Fitting a nanobody to the strands and loops of ribosomal protein uL24

The site on uL24, a protein of the bacterial large ribosomal subunit, posed a problem of polar recognition. Its strands and loops mixed lysines, arginines and glutamates with glycines and prolines, and offered few large hydrophobic side chains. A binder had to find shape complementarity there while repaying the cost of stripping water from polar groups.

Target sequence: MPGLKIKKGDTVEVLSGKDRGKQGRVVNVYPNRARVMVEGVNQVKRHETVRPTKSGGGMQGGIITKEMPLDISNVAVVCPSCGKPTRVGHAMGPDGKERVCKQCGGKL

Starting nanobody: QVQLQESGGGLVQPGGSLRLSCAASGDVSSILNAGWYRQSPGKQRELVATISDEGYTNHVYSVKGRFTISRENAKNAWYLQMNSLKPEDTGVYYCHARLRSGGASWGQGTQVTVSS

All structures and binding effects described here were predicted by computation, and none was measured. Numbering runs sequentially along each chain, without an antibody numbering scheme. Swaps always refer to the nanobody, and each variant was built on and compared with the reference, the best design up to that point.

1. Once N was swapped to Y at position 58, the predicted interaction with the target was severely undermined. In CDR2, N58 had hydrogen-bonded to the backbone of target Q23 and E39, whereas the variant had no reliable binding arrangement. A long aromatic side chain probably could not reproduce the geometry of the short amide.

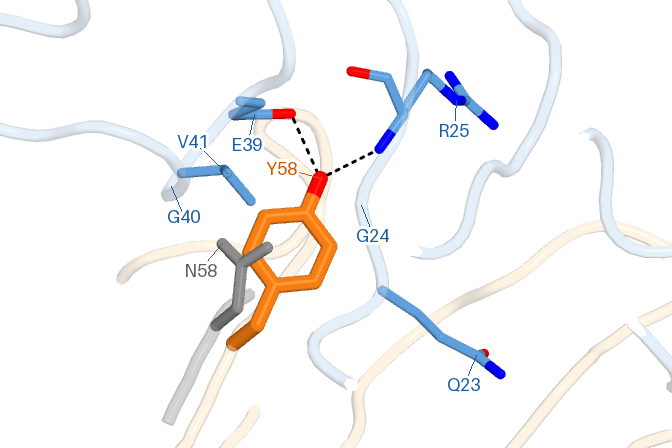
N to Y at position 58 near target Q23, E39 and G40, with the old side chain gray, the new one orange and target residues blue. Only one of the repeated predictions is pictured each time, with dashes for its possible hydrogen bonds; only those that persist from model to model count as bonds in the text.

2. On this prediction, T to S at position 50 with Y to K at position 56 made binding stronger. Both residues tried at 50 only grazed target Q23. Y56 had rested against target K22 and hydrogen-bonded to the G40 backbone, while K56 held no steady contact in this model. Framework R45 gained a hydrogen bond to the backbone of target P80, but the local contacts did not explain the improvement. Both CDR2 swaps entered the reference.

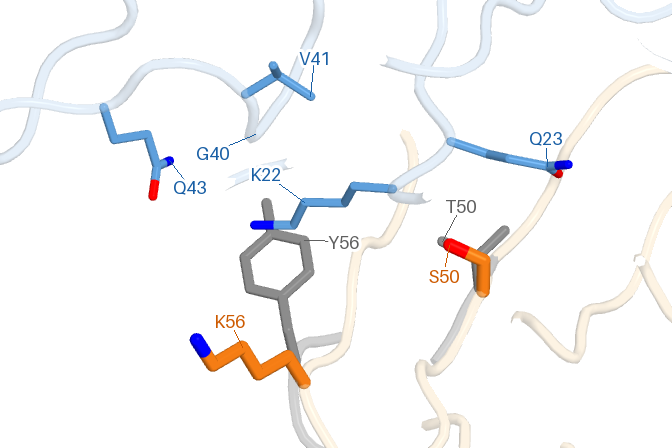
T to S at 50 and Y to K at 56, with target K22, Q23 and G40.

3. The combination of N to M at position 33, R to Y at 98 and A to G at 104 merited a look, because it sharply impaired predicted binding. N33 in CDR1 had lain against target Q23. In CDR3, R98 had formed a salt bridge with target E13 and leaned on P85, and A104 had covered target G83 and K84. No dependable complex emerged, and the blame could not be divided.

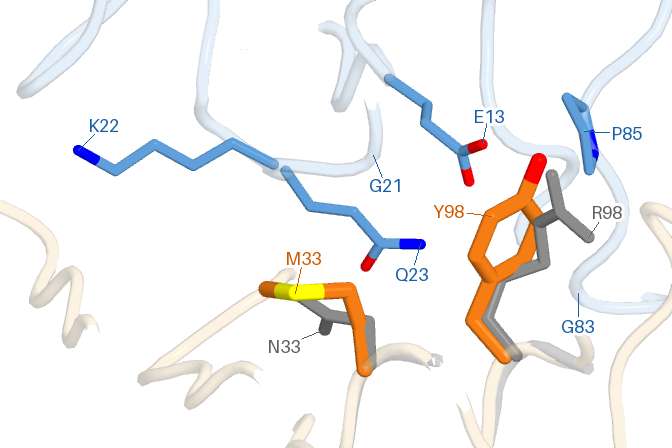
N to M at 33 and R to Y at 98, overlaid on the earlier pose, with target E13, Q23 and P85.

4. The outcome of S to T at position 50 with R to Y at 98 was a large loss of predicted binding. No convincing pose remained. Since T50 had been accommodated in the starting design, suspicion fell on Y98, which lacked the charge to pair with target E13.

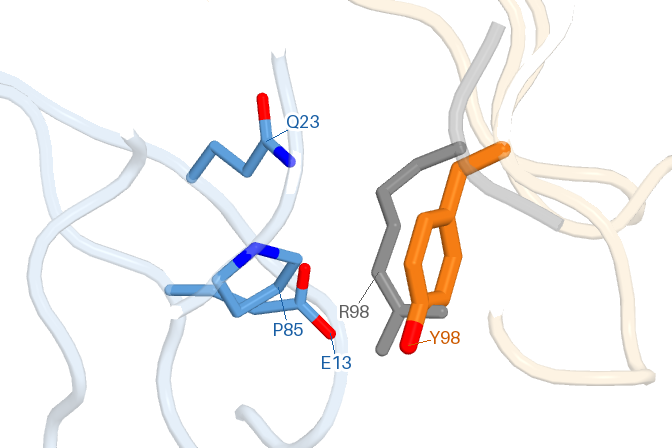
R to Y at 98, with target E13, Q23 and P85.

5. Set against the reference, G to D at position 103 was predicted to bind better. The CDR3 glycine had merely brushed target K84, whereas the aspartate formed a salt bridge with it. Charge complementarity was the likely source of the gain, and D103 was carried forward.

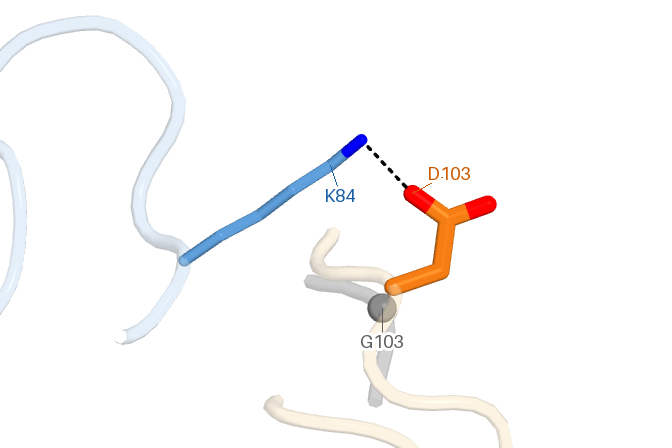
G to D at 103, with target K84.

6. Once N became E at position 33, the modelled interaction was badly weakened. N33 had hydrogen-bonded to the backbone of target G21 and lain against Q23, but the variant could not be placed with confidence. Glutamate's extra length, or its charge near target E13, may have been responsible.

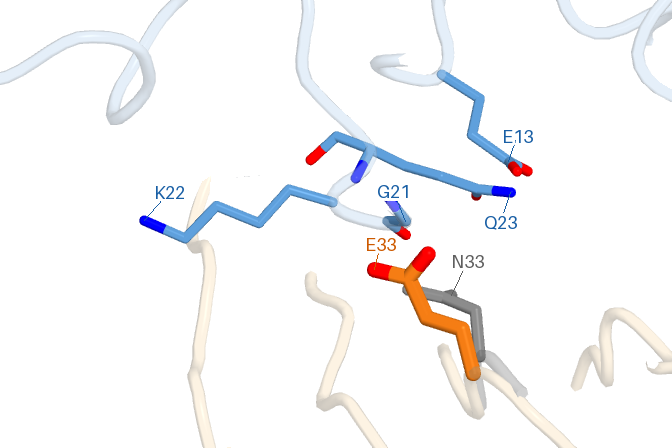
N to E at 33, overlaid on the earlier pose, with target E13, G21 and Q23.

7. By this prediction, A to E at position 104 made binding much weaker. The alanine methyl had fitted against target G83 and K84, and glutamate left no credible pose. Despite the nearby lysine, this spot seemed too snug for a long, charged side chain.

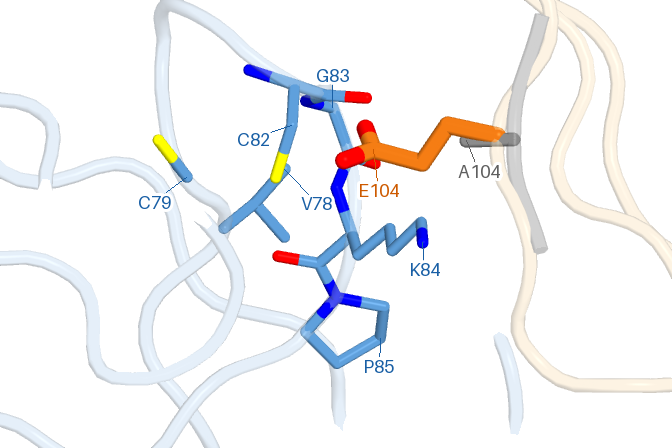
A to E at 104, overlaid on the earlier pose, with target G83 and K84.

8. Swapping N to D at position 33, N to H at 58 and G to L at 102 deserved attention, because it greatly reduced predicted binding. Both amides that had bonded to the target backbone were replaced, and bulk was added where glycine had skimmed target K84 and P85. Any of these could have cost the variant its defined pose.

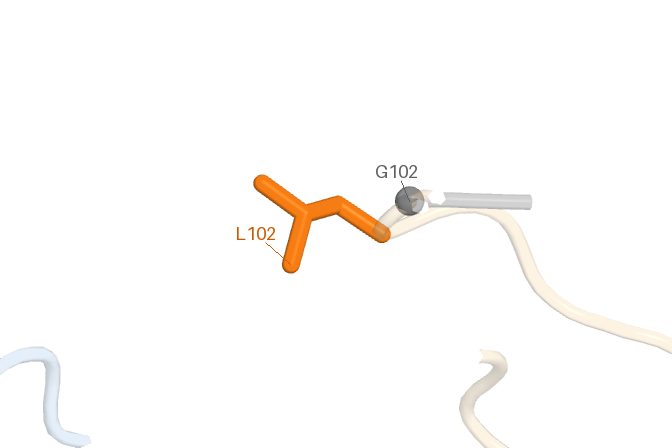
G to L at 102, overlaid on the earlier pose, with no target residue close enough to draw.

9. The result of N to G at position 33, N to V at 58 and G to S at 102 was a steep fall in predicted binding. The nanobody shifted: G33 grazed target E39, V58 met target R25, and S102 made a backbone-to-backbone hydrogen bond with target E67. These contacts apparently did not compensate for the asparagines' bonds to target G21, Q23 and E39.

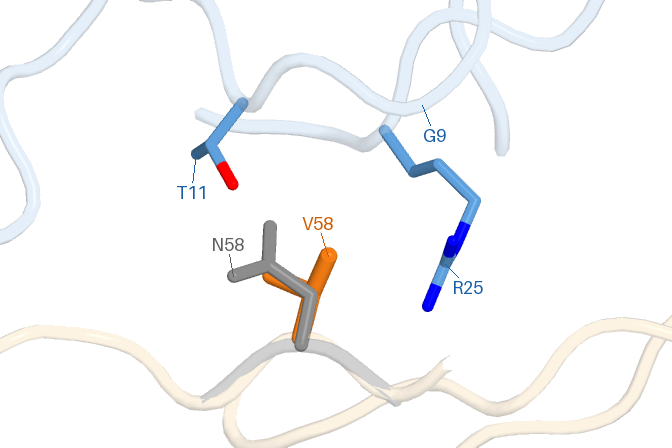
N to V at 58, with the old binder overlaid on the new pose, near target T11 and R25.

10. Compared with the reference, K to R at position 56, N to Y at 58 and D to P at 103 gave far worse predicted binding. In the reference, K56 reached the backbone of target K18 and D103 paired with target K84. The variant had no trustworthy pose, but Y58 alone had done as much in variant 1, so little was learned about its companions.

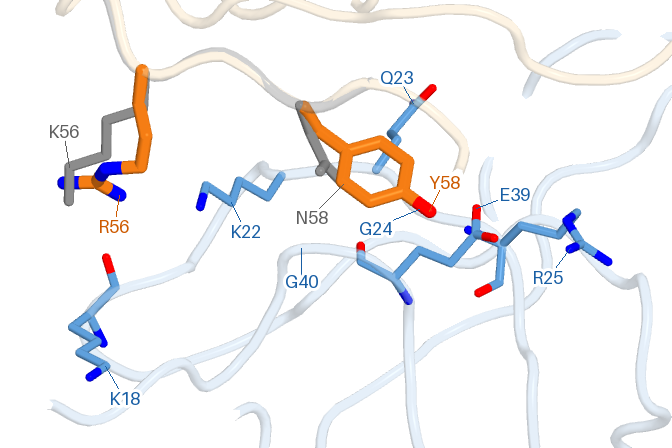
K to R at 56 and N to Y at 58, overlaid on the earlier pose, with target K18, Q23 and E39.

11. With S to T at position 50, K to Y at 56 and A to T at 104, the predicted interaction was heavily undermined. No reliable complex was found. The first two swaps restored starting residues, which suggested, without isolating it, that branched T104 crowded target G83 and K84.

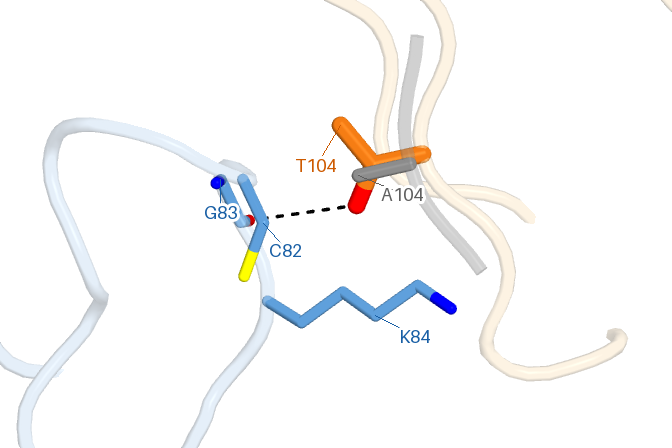
A to T at 104, with target C82, G83 and K84.

12. According to the prediction, S to R at position 50, H to F at 96 and D to N at 103 made binding far weaker. Arginine added bulk beside target Q23, phenylalanine could not keep H96's hydrogen bond to the target G83 backbone, and asparagine removed the charge facing target K84. The pose became uncertain, with no single cause established.

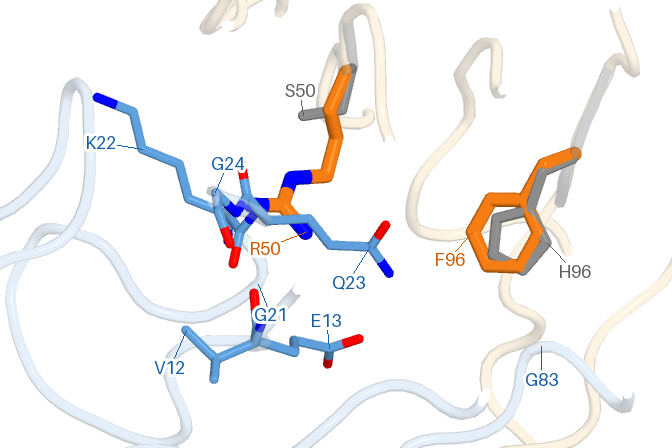
S to R at 50 and H to F at 96, overlaid on the earlier pose, with target Q23 and G83.

13. The pairing of K to Y at position 56 and N to F at 58 was worth examining, because it greatly impaired predicted binding. Y56 traded the bond to target K18 for packing on K22, and F58 spread over target T11, Q23, G24 and R25. The nanobody moved, and framework Y37 and L47 lost their hold on target Q23. Aromatic packing seemed a poor substitute for the polar contacts it displaced.

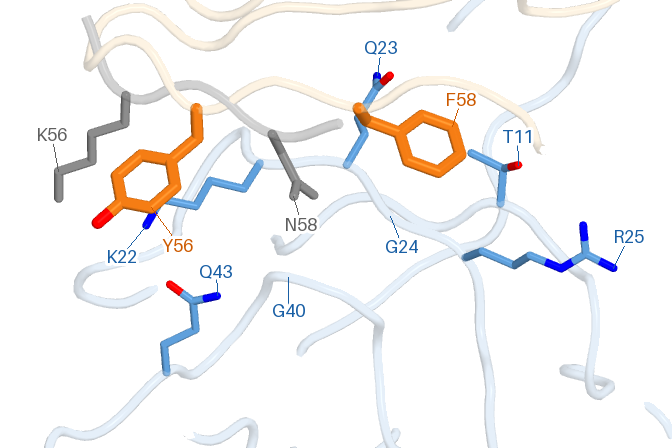
K to Y at 56 and N to F at 58, with target T11, K22, Q23 and R25.

14. The outcome of S to G at position 50, G to D at 102 and D to S at 103 was a gain in predicted binding. G50 had no steady contact, D102 settled against target P85, and S103 gave up the salt bridge to target K84. N33 exchanged its earlier contacts for packing on target G21, which S52 also met, and R98 gained packing on target E13. The interface may have seated better overall, though no one swap could be credited. All three joined the reference.

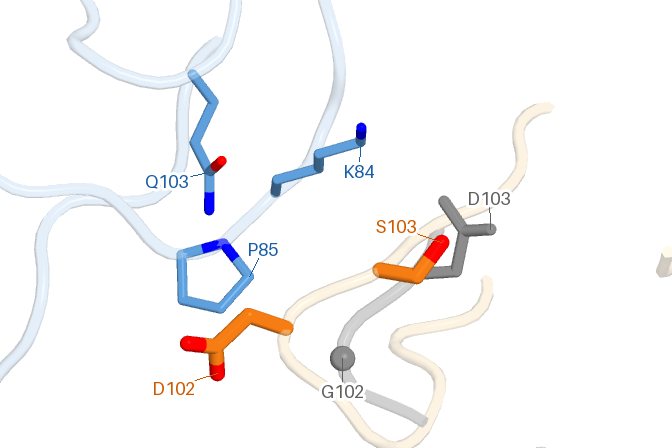
G to D at 102 and D to S at 103, with target K84, P85 and Q103.

15. Against the new reference, D to R at position 53, D to G at 102 and S to D at 103 gave worse predicted binding. Neither residue at 53 held a target contact. The salt bridge to target K84 and N33's bond to target G21 returned, but G102 only skimmed target P85, and S52 and K56 lost their packing on target G21 and K22. Restoring the ion pair was not enough in this combination.

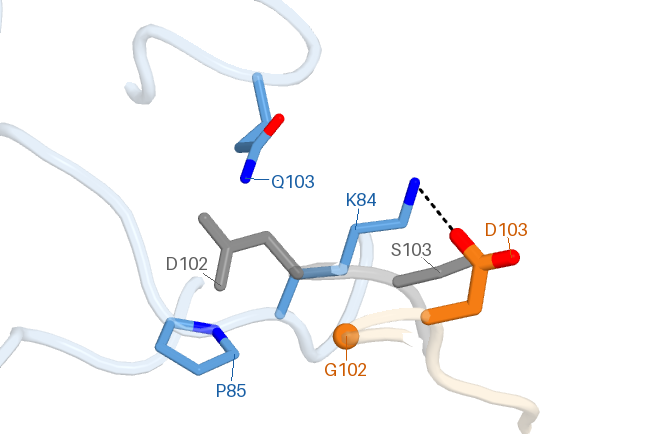
D to G at 102 and S to D at 103, with target K84, P85 and Q103.

16. Once D to Y at position 53, N to Q at 58 and R to Y at 98 were made, the predicted interaction deteriorated severely. No dependable pose survived. D53 had made no steady contact, so the likelier causes were the lengthened amide facing target Q23 and E39 and the lost charge facing target E13.

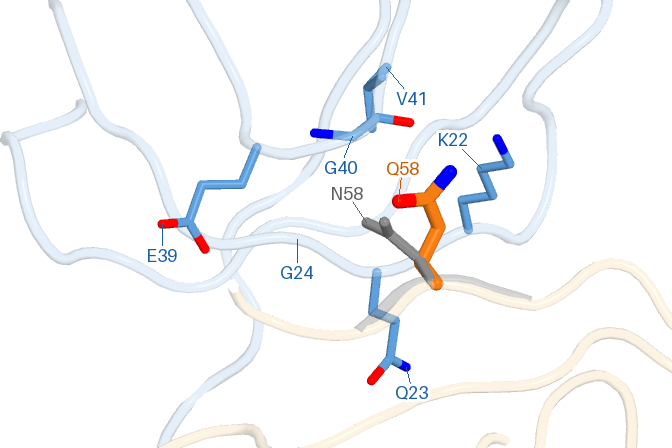
N to Q at 58, overlaid on the earlier pose, with target Q23, E39 and G40.

17. On this prediction, N to K at position 33, E to R at 54 and D to S at 102 made binding much weaker. N33 had touched target G21, D102 had touched target P85, and E54 in CDR2 had formed a salt bridge with target R20. Adding positive charge toward a basic patch plausibly contributed to the loss of a defined pose.

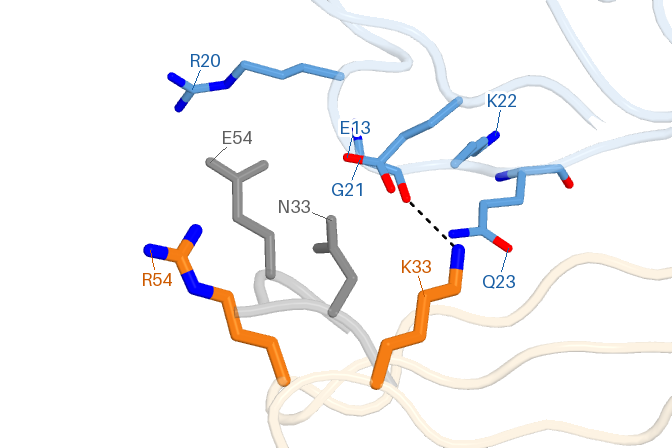
N to K at 33 and E to R at 54, with target E13, R20, G21 and K22.

18. The swap of D to L at position 102 merited attention, because it sharply lowered predicted binding. Aspartate had rested on target P85, and leucine, although a natural partner for proline, yielded no credible complex. The contacts did not explain this.

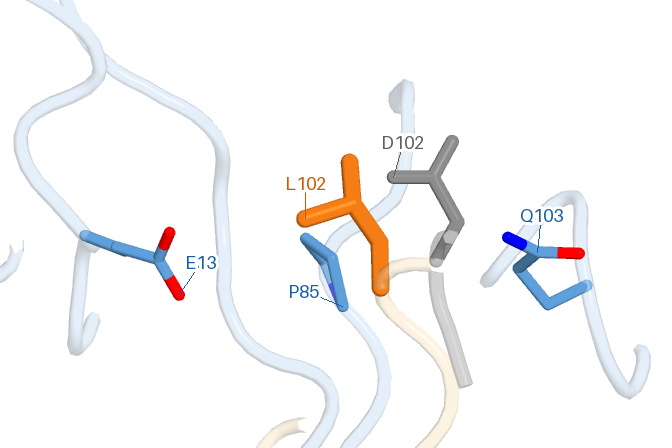
D to L at 102, overlaid on the earlier pose, with target E13, P85 and Q103.

19. The consequence of H to M at position 96 was a large loss of predicted binding. The CDR3 histidine's hydrogen bond to the target G83 backbone gave way to glancing contact with Q23 and G83. N33 traded packing on target G21 for a hydrogen bond, while R98 and A104 lost packing on target E13 and K84. The imidazole probably helped to position its neighbours as well as bonding directly.

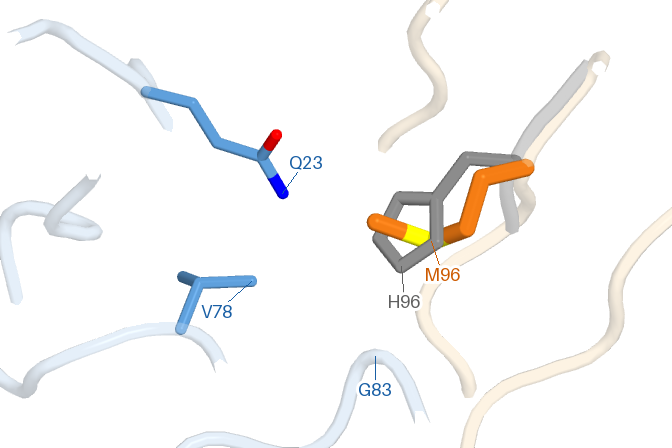
H to M at 96, with target Q23, V78 and G83.

The best design was variant 14, with a confidently modelled interface and far better predicted binding than the start. Its net changes were T to G at position 50, Y to K at 56, G to D at 102 and G to S at 103.

Final nanobody: QVQLQESGGGLVQPGGSLRLSCAASGDVSSILNAGWYRQSPGKQRELVAGISDEGKTNHVYSVKGRFTISRENAKNAWYLQMNSLKPEDTGVYYCHARLRSDSASWGQGTQVTVSS

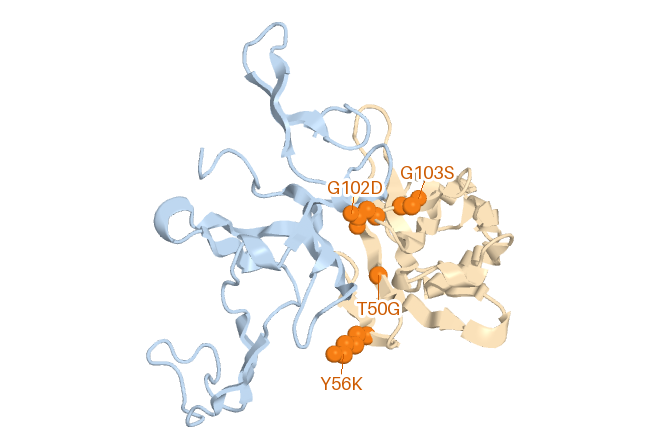
The final complex, with the target pale blue, the nanobody pale orange and side chains differing from the start as orange spheres.

For this target, the predictions favored compact polar side chains that met exposed backbone: N58 at target Q23 and E39, and H96 at target G83. They also favored N33 beside target G21 and a small A104 against target G83 and K84. Arginine at 98 and glutamate at 54 complemented target E13 and R20, although neither was tested alone. The unvaried framework supplied much of the rest, with Y37 and L47 on target T11 and Q23, Y61 on target E39 and E67, and Q44, R45 and W106 along target P80 to G83.

The preferred surroundings combined a minimal residue at 50, lysine at 56, aspartate at 102 and serine at 103, so a salt bridge to target K84 was useful in one setting but dispensable in another. The predictions argued against aromatic rings at 58, glutamate at 33 or 104, leucine at 102, and giving up the hydrogen-bonding ring at 96.